How do you cover a greasy patch of protein when charged side chains sit right beside it? That is the problem posed by our target, a polymerase nucleotidyl transferase domain-containing protein from Pseudomonadota. Its site combines exposed nonpolar side chains with a cluster of aspartates, which are costly to pull out of water without a partner.

Here is the target: MASADRTTDPIAASLACLRGRLPPGSRVIVFGSQARGDARADSDLDLLVIEPEVRNRFDEMARLGALLGRQLIPADVVVMSDEAFEQERAQPNTLAWRAVHEGRIHEFPR

And here is our starting design, a 72-residue minibinder: PSKEIVKKAIEEARELNKKYGAKIYRVRLFNNGESAKFRYRTARQAERLLKLILNNFADEVDRIEITLEKRQ

Predicted structure:
């Protein structure tokens, strides 16, 4: 059953859902409770999507969230540009910093 | 774009959840004349978005609208 696959491995399902829907060179970091391995079955994913360029962060977050929601994958998506990510990852306690220290990076090949 | 705008939106989401129970939450974030629309099936998901905004992107939002529709 399709929904069972998404609940069995929500990380793989979310990456498959986003494949081909992100600009070339994008990265995805899964972080939070899913990355720590203490997620409950009903826990949401925390996804940081890093794109080479971002015109409107919130519009892109809404677009990606809708794609995941249509597949019944409960995920929170945050979007950053490459530049913002590299700048913020160096600053303790920012979202980017925490995502790098807690998360697992998944890159989509060109 | 201040943390006060986002904090007030979080309080509003909580009050709406208390009054109406399970609803579909539509959240619009405005910045510089542009807006983005989010649709959530639970108040918890809407609140999670708003908390992410409060902690990381409050300076990028100058107005927030929350509207509800009833689940069928």
């Amino acid at each position: 059953m399709a929904s069972a696959d998404r609940t069995t491995d929500p990380i793989a399902a979310s990456l498959a859902c986003l494949r081909g829907r992100l600009p070339p060179g994008s990265r995805v970091i899964v972080f939070g409770s899913q990355a720590r391995g203490d997620a409950r079955a009903d826990s949401d994913l925390d996804l940081l999507v890093i794109e080479p360029e971002v015109r409107n962060r919130f519009d892109e977050m809404a677009r990606l969230g809708a794609l995941l929601g249509r597949q019944l994958i409960p995920a929170d998506v945050v979007v950053m540009s490459d530049e913002a990510f590299e700048q913020e990852r160096a600053q303790p306690n920012t979202l980017a910093w925490r995502a790098v220290h807690e998360g697992r990076i998944h890159e989509f090949p060109r | 774009p201040s943390k006060e705008i986002v904090k007030k939106a979080i309080e509003e989401a909580r009050e709406l959840n208390k009054k109406y129970g399970a609803k579909i939450y539509r959240v619009r974030l405005f910045n510089n004349g542009e807006s983005a629309k989010f649709r959530y099936r639970t108040a918890r998901q809407a609140e999670r978005l708003l908390k992410l905004i409060l902690n990381n992107f409050a300076d990028e939002v100058d107005r927030i609208e929350i509207t509800l529709e009833k689940r069928q």

At the outset, binder residues L29, A36, F38, I53, F57, E60 and V61 surround F58 on a target helix. The binder's R48 pairs with target D44, D46 and D76, and its E60 with target R57. All the structures and binding changes we will discuss are computed predictions, not observations.

## Variant 1: F57H and E60Q

We begin with F57H and E60Q in the binder's second helix, and predicted binding is much weaker. F57 normally lies against target R57, F58 and V78, while E60 forms a salt bridge with R57. Histidine is smaller and more polar than phenylalanine, and glutamine has no charge. Either could hurt, but the variant cannot be placed reliably on the target, so its contacts are unknown.

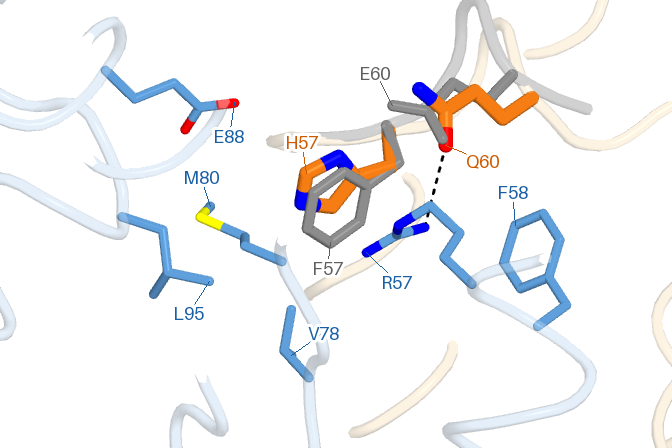
F57H and E60Q near target R57, F58 and V78, with old side chains gray, new ones orange and target residues blue. In every panel, a dashed line is a polar contact in that particular model; some don't hold up in repeat predictions, and the text doesn't count them.

## Variant 2: A36L and E60F

Pairing A36L, in the second strand, with E60F also weakens predicted binding sharply. The small alanine sits against target F58 and D59, and we have no trustworthy arrangement to tell us how leucine fits there. Phenylalanine cannot replace the salt bridge to target R57, which may be part of the cost.

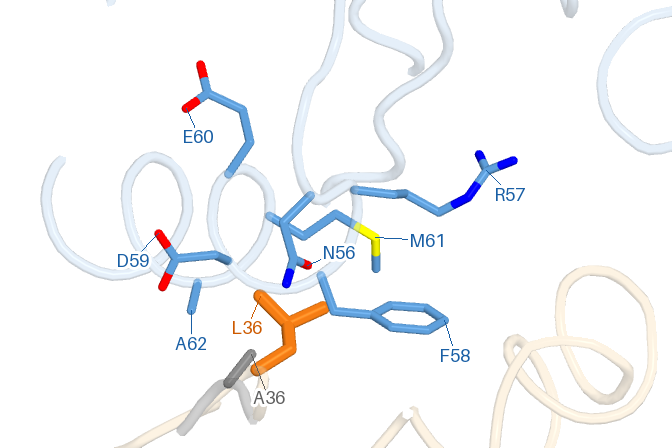
A36L, laid onto the earlier design's pose, near target F58, D59 and A62.

## Variant 3: E34A and K37D

With E34A and K37D in the second strand, predicted binding is weaker. Alanine gives up E34's hydrogen bond to target N56. K37 only grazes target A62, though reversing its charge could matter near an acidic surface. Both explanations are tentative, since the binder's placement becomes uncertain.

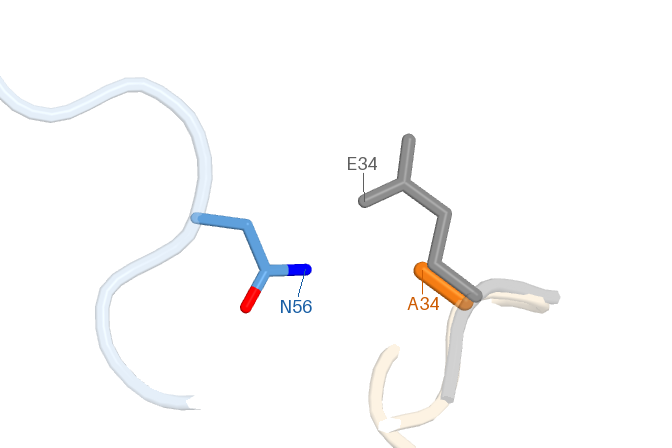
E34A beside target N56.

## Variant 4: E34K and R48D

Now two charges are reversed, by E34K and R48D, and the prediction is far weaker binding. E34 is the partner of target N56, and R48 reaches from the second helix to target D44, D46 and D76. No dependable complex emerges, but an aspartate facing that cluster would probably be repelled.

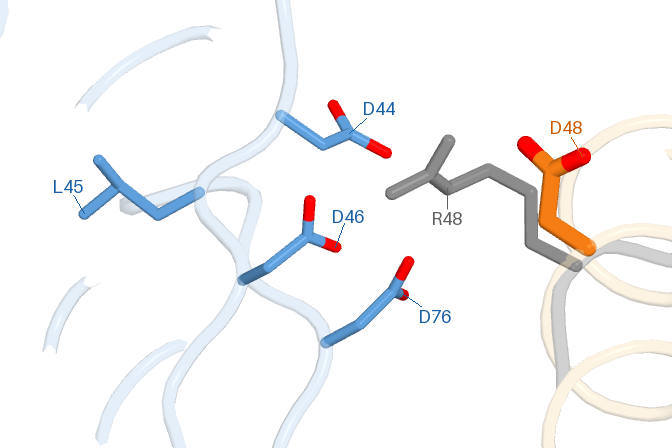
R48D, laid onto the earlier design's pose, with target D44, D46 and D76.

## Variant 5: L29M and K37F

L29M and K37F, in the first and second strands, give weaker predicted binding. Leucine touches target F58, whereas the more flexible methionine finds no lasting contact. F37, like the lysine before it, merely brushes target A62. A hydrogen bond appears between binder N56 and target R98, but apparently does not compensate.

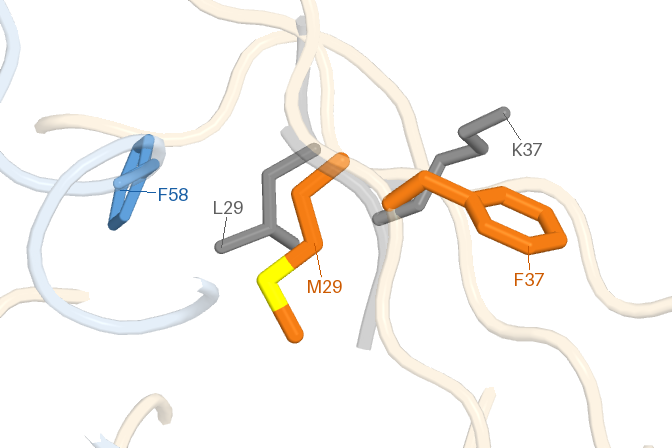
L29M and K37F, with target F58.

## Variant 6: A36Y and E60Y

Two tyrosines arrive with A36Y and E60Y, and predicted binding weakens. Y36 keeps alanine's contacts, reaches target A62 and hydrogen-bonds to target D59. Y60 still touches target F58, but the salt bridge to R57 is gone.

The whole binder also shifts. It gains contacts with target M61, G65 and L72, while binder F38 leaves target F58 and binder E34 loses its hydrogen bond. So a large residue can fit at position 36, but the new contacts seem not to repay those surrendered.

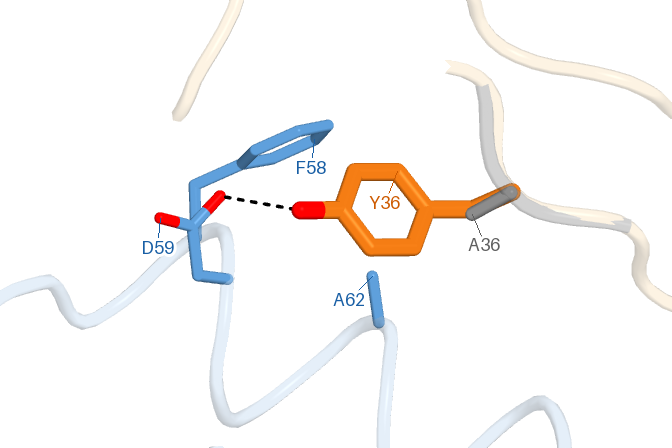
A36Y with target F58, D59 and A62, the old binder laid onto the new pose.

## Variant 7: A13L and L52I

Next come A13L and L52I, which make predicted binding stronger. Position 13, in the first helix, has no persistent target contact with either residue. In the second helix, L52 touches target V78, whereas isoleucine, which branches closer to the backbone, rests against target D76. The gain could come from that altered fit or from an effect of L13 within the binder. We carry both forward in the best design so far.

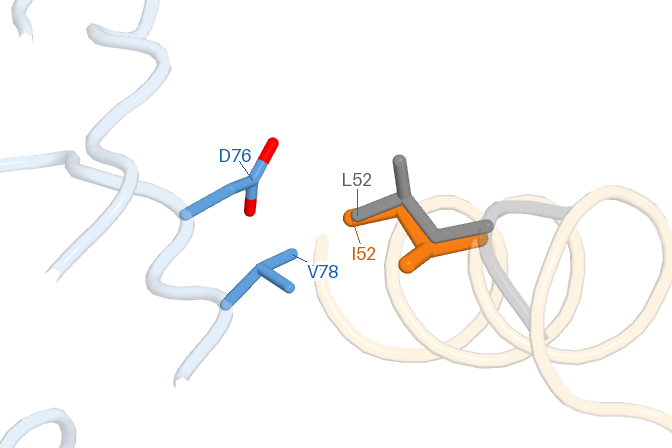
L52I with target D76 and V78.

## Variant 8: A36N and F57E

On that new background, A36N and F57E leave predicted binding much weaker. Both original residues offer nonpolar surface to target F58, and both replacements are polar. The new contacts cannot be assigned, but burying a glutamate where a ring meets target F58 and V78 is likely to be expensive, even with target R57 nearby.

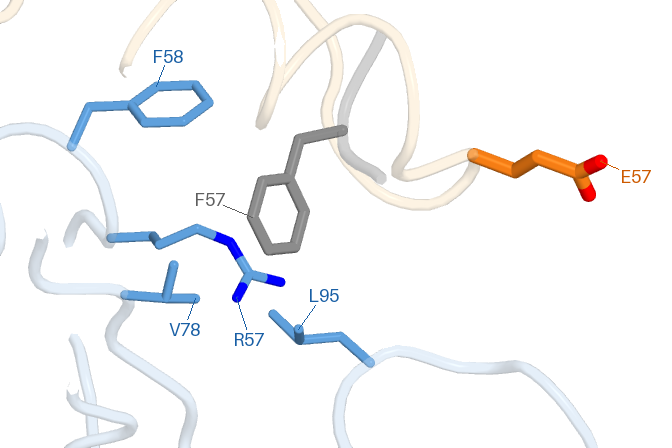
F57E, laid onto the earlier design's pose, among target R57, F58, V78 and L95.

## Variant 9: F38W and E60D

F38W and E60D each stay within a chemical family, and predicted binding falls steeply. F38, in the second strand, fits against target F58, M61 and A62, where tryptophan may be too bulky. Aspartate keeps E60's charge but may be too short to reach target R57. Without a reliable structure, we cannot check either idea.

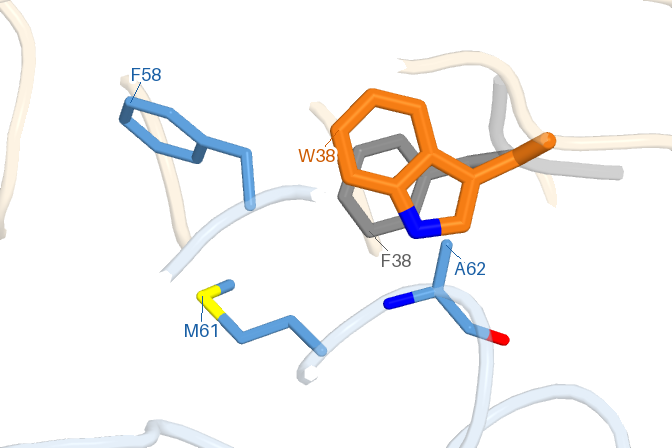
F38W with target F58, M61 and A62.

## Variant 10: L49F and F57S

Much weaker predicted binding follows from L49F and F57S, both in the second helix. L49 only skims target M61, so it has little contact to lose, whereas serine leaves almost nothing of the ring that meets target R57, F58 and V78. That makes F57S the likelier culprit, although the bound arrangement is unresolved.

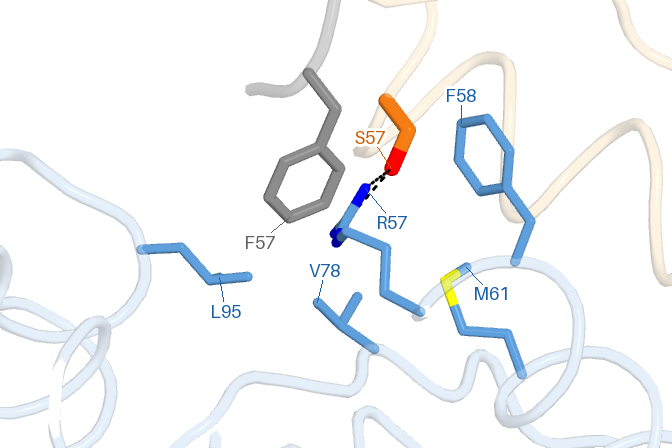
F57S with target R57, F58 and V78.

## Variant 11: F38E and I52L

When F38E is combined with I52L, binding is predicted to be far weaker. The binder's position is again in doubt. I52L gives up the isoleucine lying against target D76, but only restores the starting residue. Suspicion therefore falls mainly on F38E, which offers a charge to the nonpolar surface of target F58, M61 and A62.

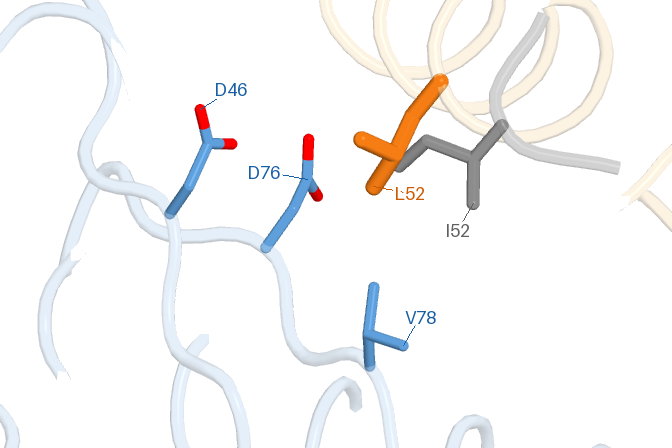
I52L near target D46, D76 and V78.

## Variant 12: N31Q and Y40K

N31Q in the first strand and Y40K in the second strengthen predicted binding. Neither original residue holds a contact with the target. Glutamine, one methylene longer than asparagine, now reaches target F58. K40 has no steady partner here, though its charge may suit the acidic neighborhood. We cannot divide the credit, and both join the best design so far.

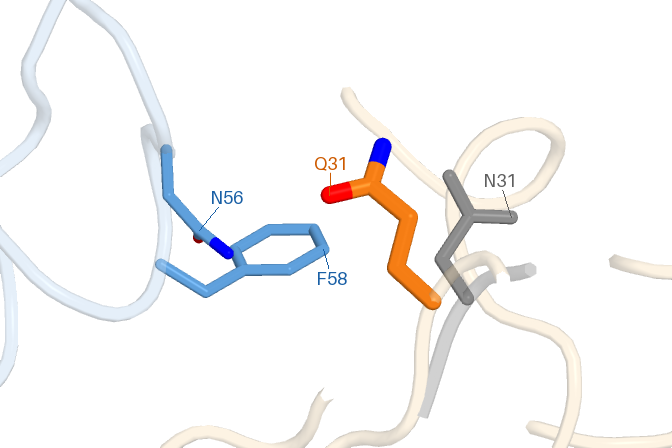
N31Q with target N56 and F58.

## Variant 13: N56Y and F57W

Enlarging two neighbors in the second helix, with N56Y and F57W, makes predicted binding much weaker. Binder N56 touches target L95; tyrosine keeps that contact, adds target T94 and hydrogen-bonds to target R98. Tryptophan retains F57's partners and adds target M61 and L95. Elsewhere, binder R41 and I52 gain contacts too. These gains do not explain the loss, so we should be wary of judging an interface by how much it touches.

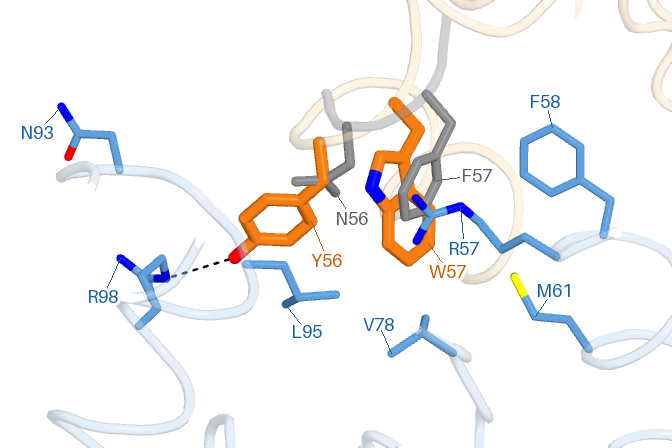
F57W and N56Y with target F58, M61, V78, L95 and R98.

## Variant 14: E15K and L49F

With E15K and L49F, predicted binding is essentially unchanged. Position 15, in the first helix, makes no regular target contact, and F49 just grazes target D76 as well as M61. Around them, binder K40 gains a salt bridge to target D76, while R48 loses its bridge to target D44, I53 leaves target F58, and A36 leaves target D59. Gains and losses plausibly cancel, and this variant is not carried forward.

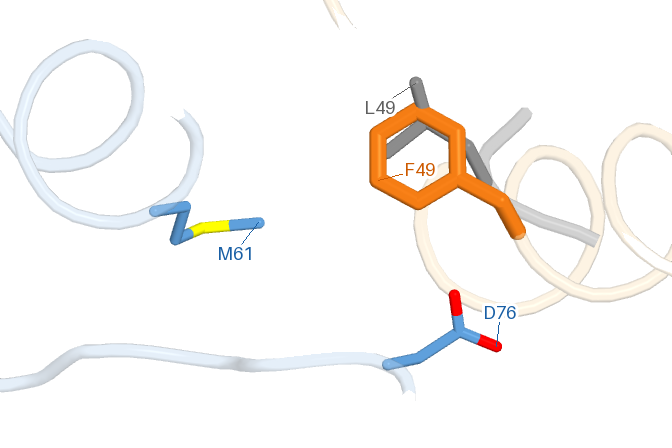
L49F with target M61 and D76.

## Variant 15: Q31I and N56F

Q31I and N56F exchange two binder amides for nonpolar groups, and the result is far weaker predicted binding. Each new residue keeps its predecessor's partner, target F58 and L95 respectively. However, binder L29 and I53 lose touch with target F58, and A36 with target D59. Perhaps the new shapes disturb the surrounding fit more than their greasiness helps.

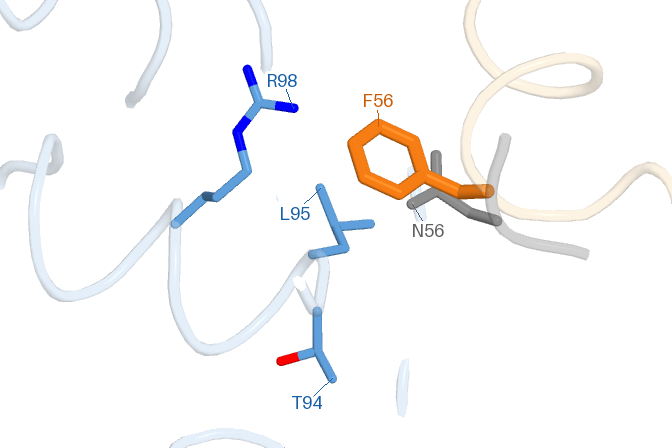
N56F with target T94, L95 and R98.

## Variant 16: L29I and F57S

For L29I with F57S, predicted binding is much weaker. Both original side chains touch target F58, and no credible placement is found for the variant. Serine at position 57 has now accompanied a large loss alongside two different substitutions, which points toward the missing ring, though the changed branching at position 29 may contribute.

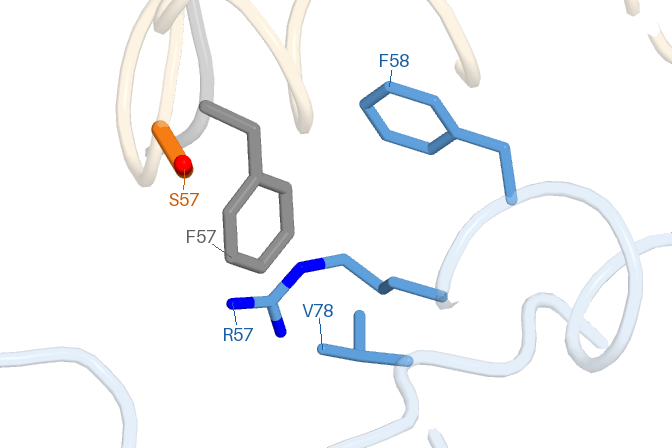
F57S, laid onto the earlier design's pose, with target R57, F58 and V78.

## Variant 17: R48K and L49F

R48K and L49F, adjacent in the second helix, yield stronger predicted binding. Lysine keeps the salt bridges to target D44, D46 and D76, without arginine's close packing against D44 and D76. F49 now settles against target D76, where leucine only brushed M61. Binder K40 also pairs with target D76, and E60 lies more snugly against target R57.

There are costs: binder R44 loses a salt bridge to target D44, I53 leaves target F58, and target D59 loses A36 while coming close to the like-charged binder E34. Since L49F with E15K made no real difference, the slimmer lysine may be making room for the ring, but R48K is never tested alone. Both substitutions are kept.

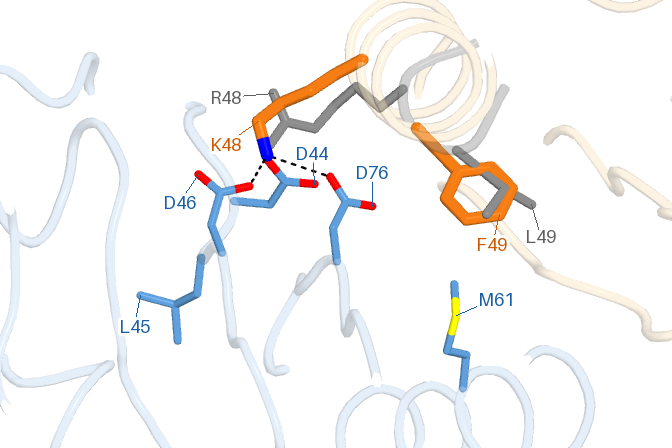
R48K and L49F with target D44, D46, M61 and D76.

## What this target asks of a binder

Variant 17 is the best design overall. It carries A13L, N31Q, Y40K, R48K, L49F and L52I, and its predicted binding is far stronger than that of the starting design.

Here is its sequence: PSKEIVKKAIEELRELNKKYGAKIYRVRLFQNGESAKFRKRTARQAEKFLKIILNNFADEVDRIEITLEKRQ

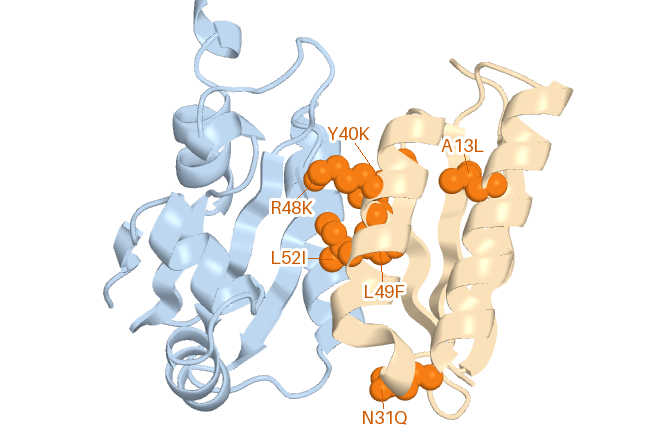
The final complex, with the target pale blue, the binder pale orange and side chains that differ from the start as orange spheres.

So how do we cover this site? The predictions favor a closely fitted enclosure around target F58, built from binder L29, Q31, A36, F38, F57, E60 and V61, with phenylalanine at both 38 and 57. At its edges they favor glutamate at 60 to pair with target R57, glutamate at 34 to hydrogen-bond with target N56, and asparagine at 56 against target L95. Opposite the target's aspartates they favor positive charge, supplied by binder K40, R44 and K48, with F49 and I52 resting against target D76.

Because the substitutions come in pairs, the warnings about single positions are inferences. Still, the predictions argue against an acid facing the aspartates, against replacing E60, and against exchanging either central phenylalanine for something polar or larger. Added bulk and extra contacts count for little in these models unless the side chain suits the shape and charge of the surface in front of it.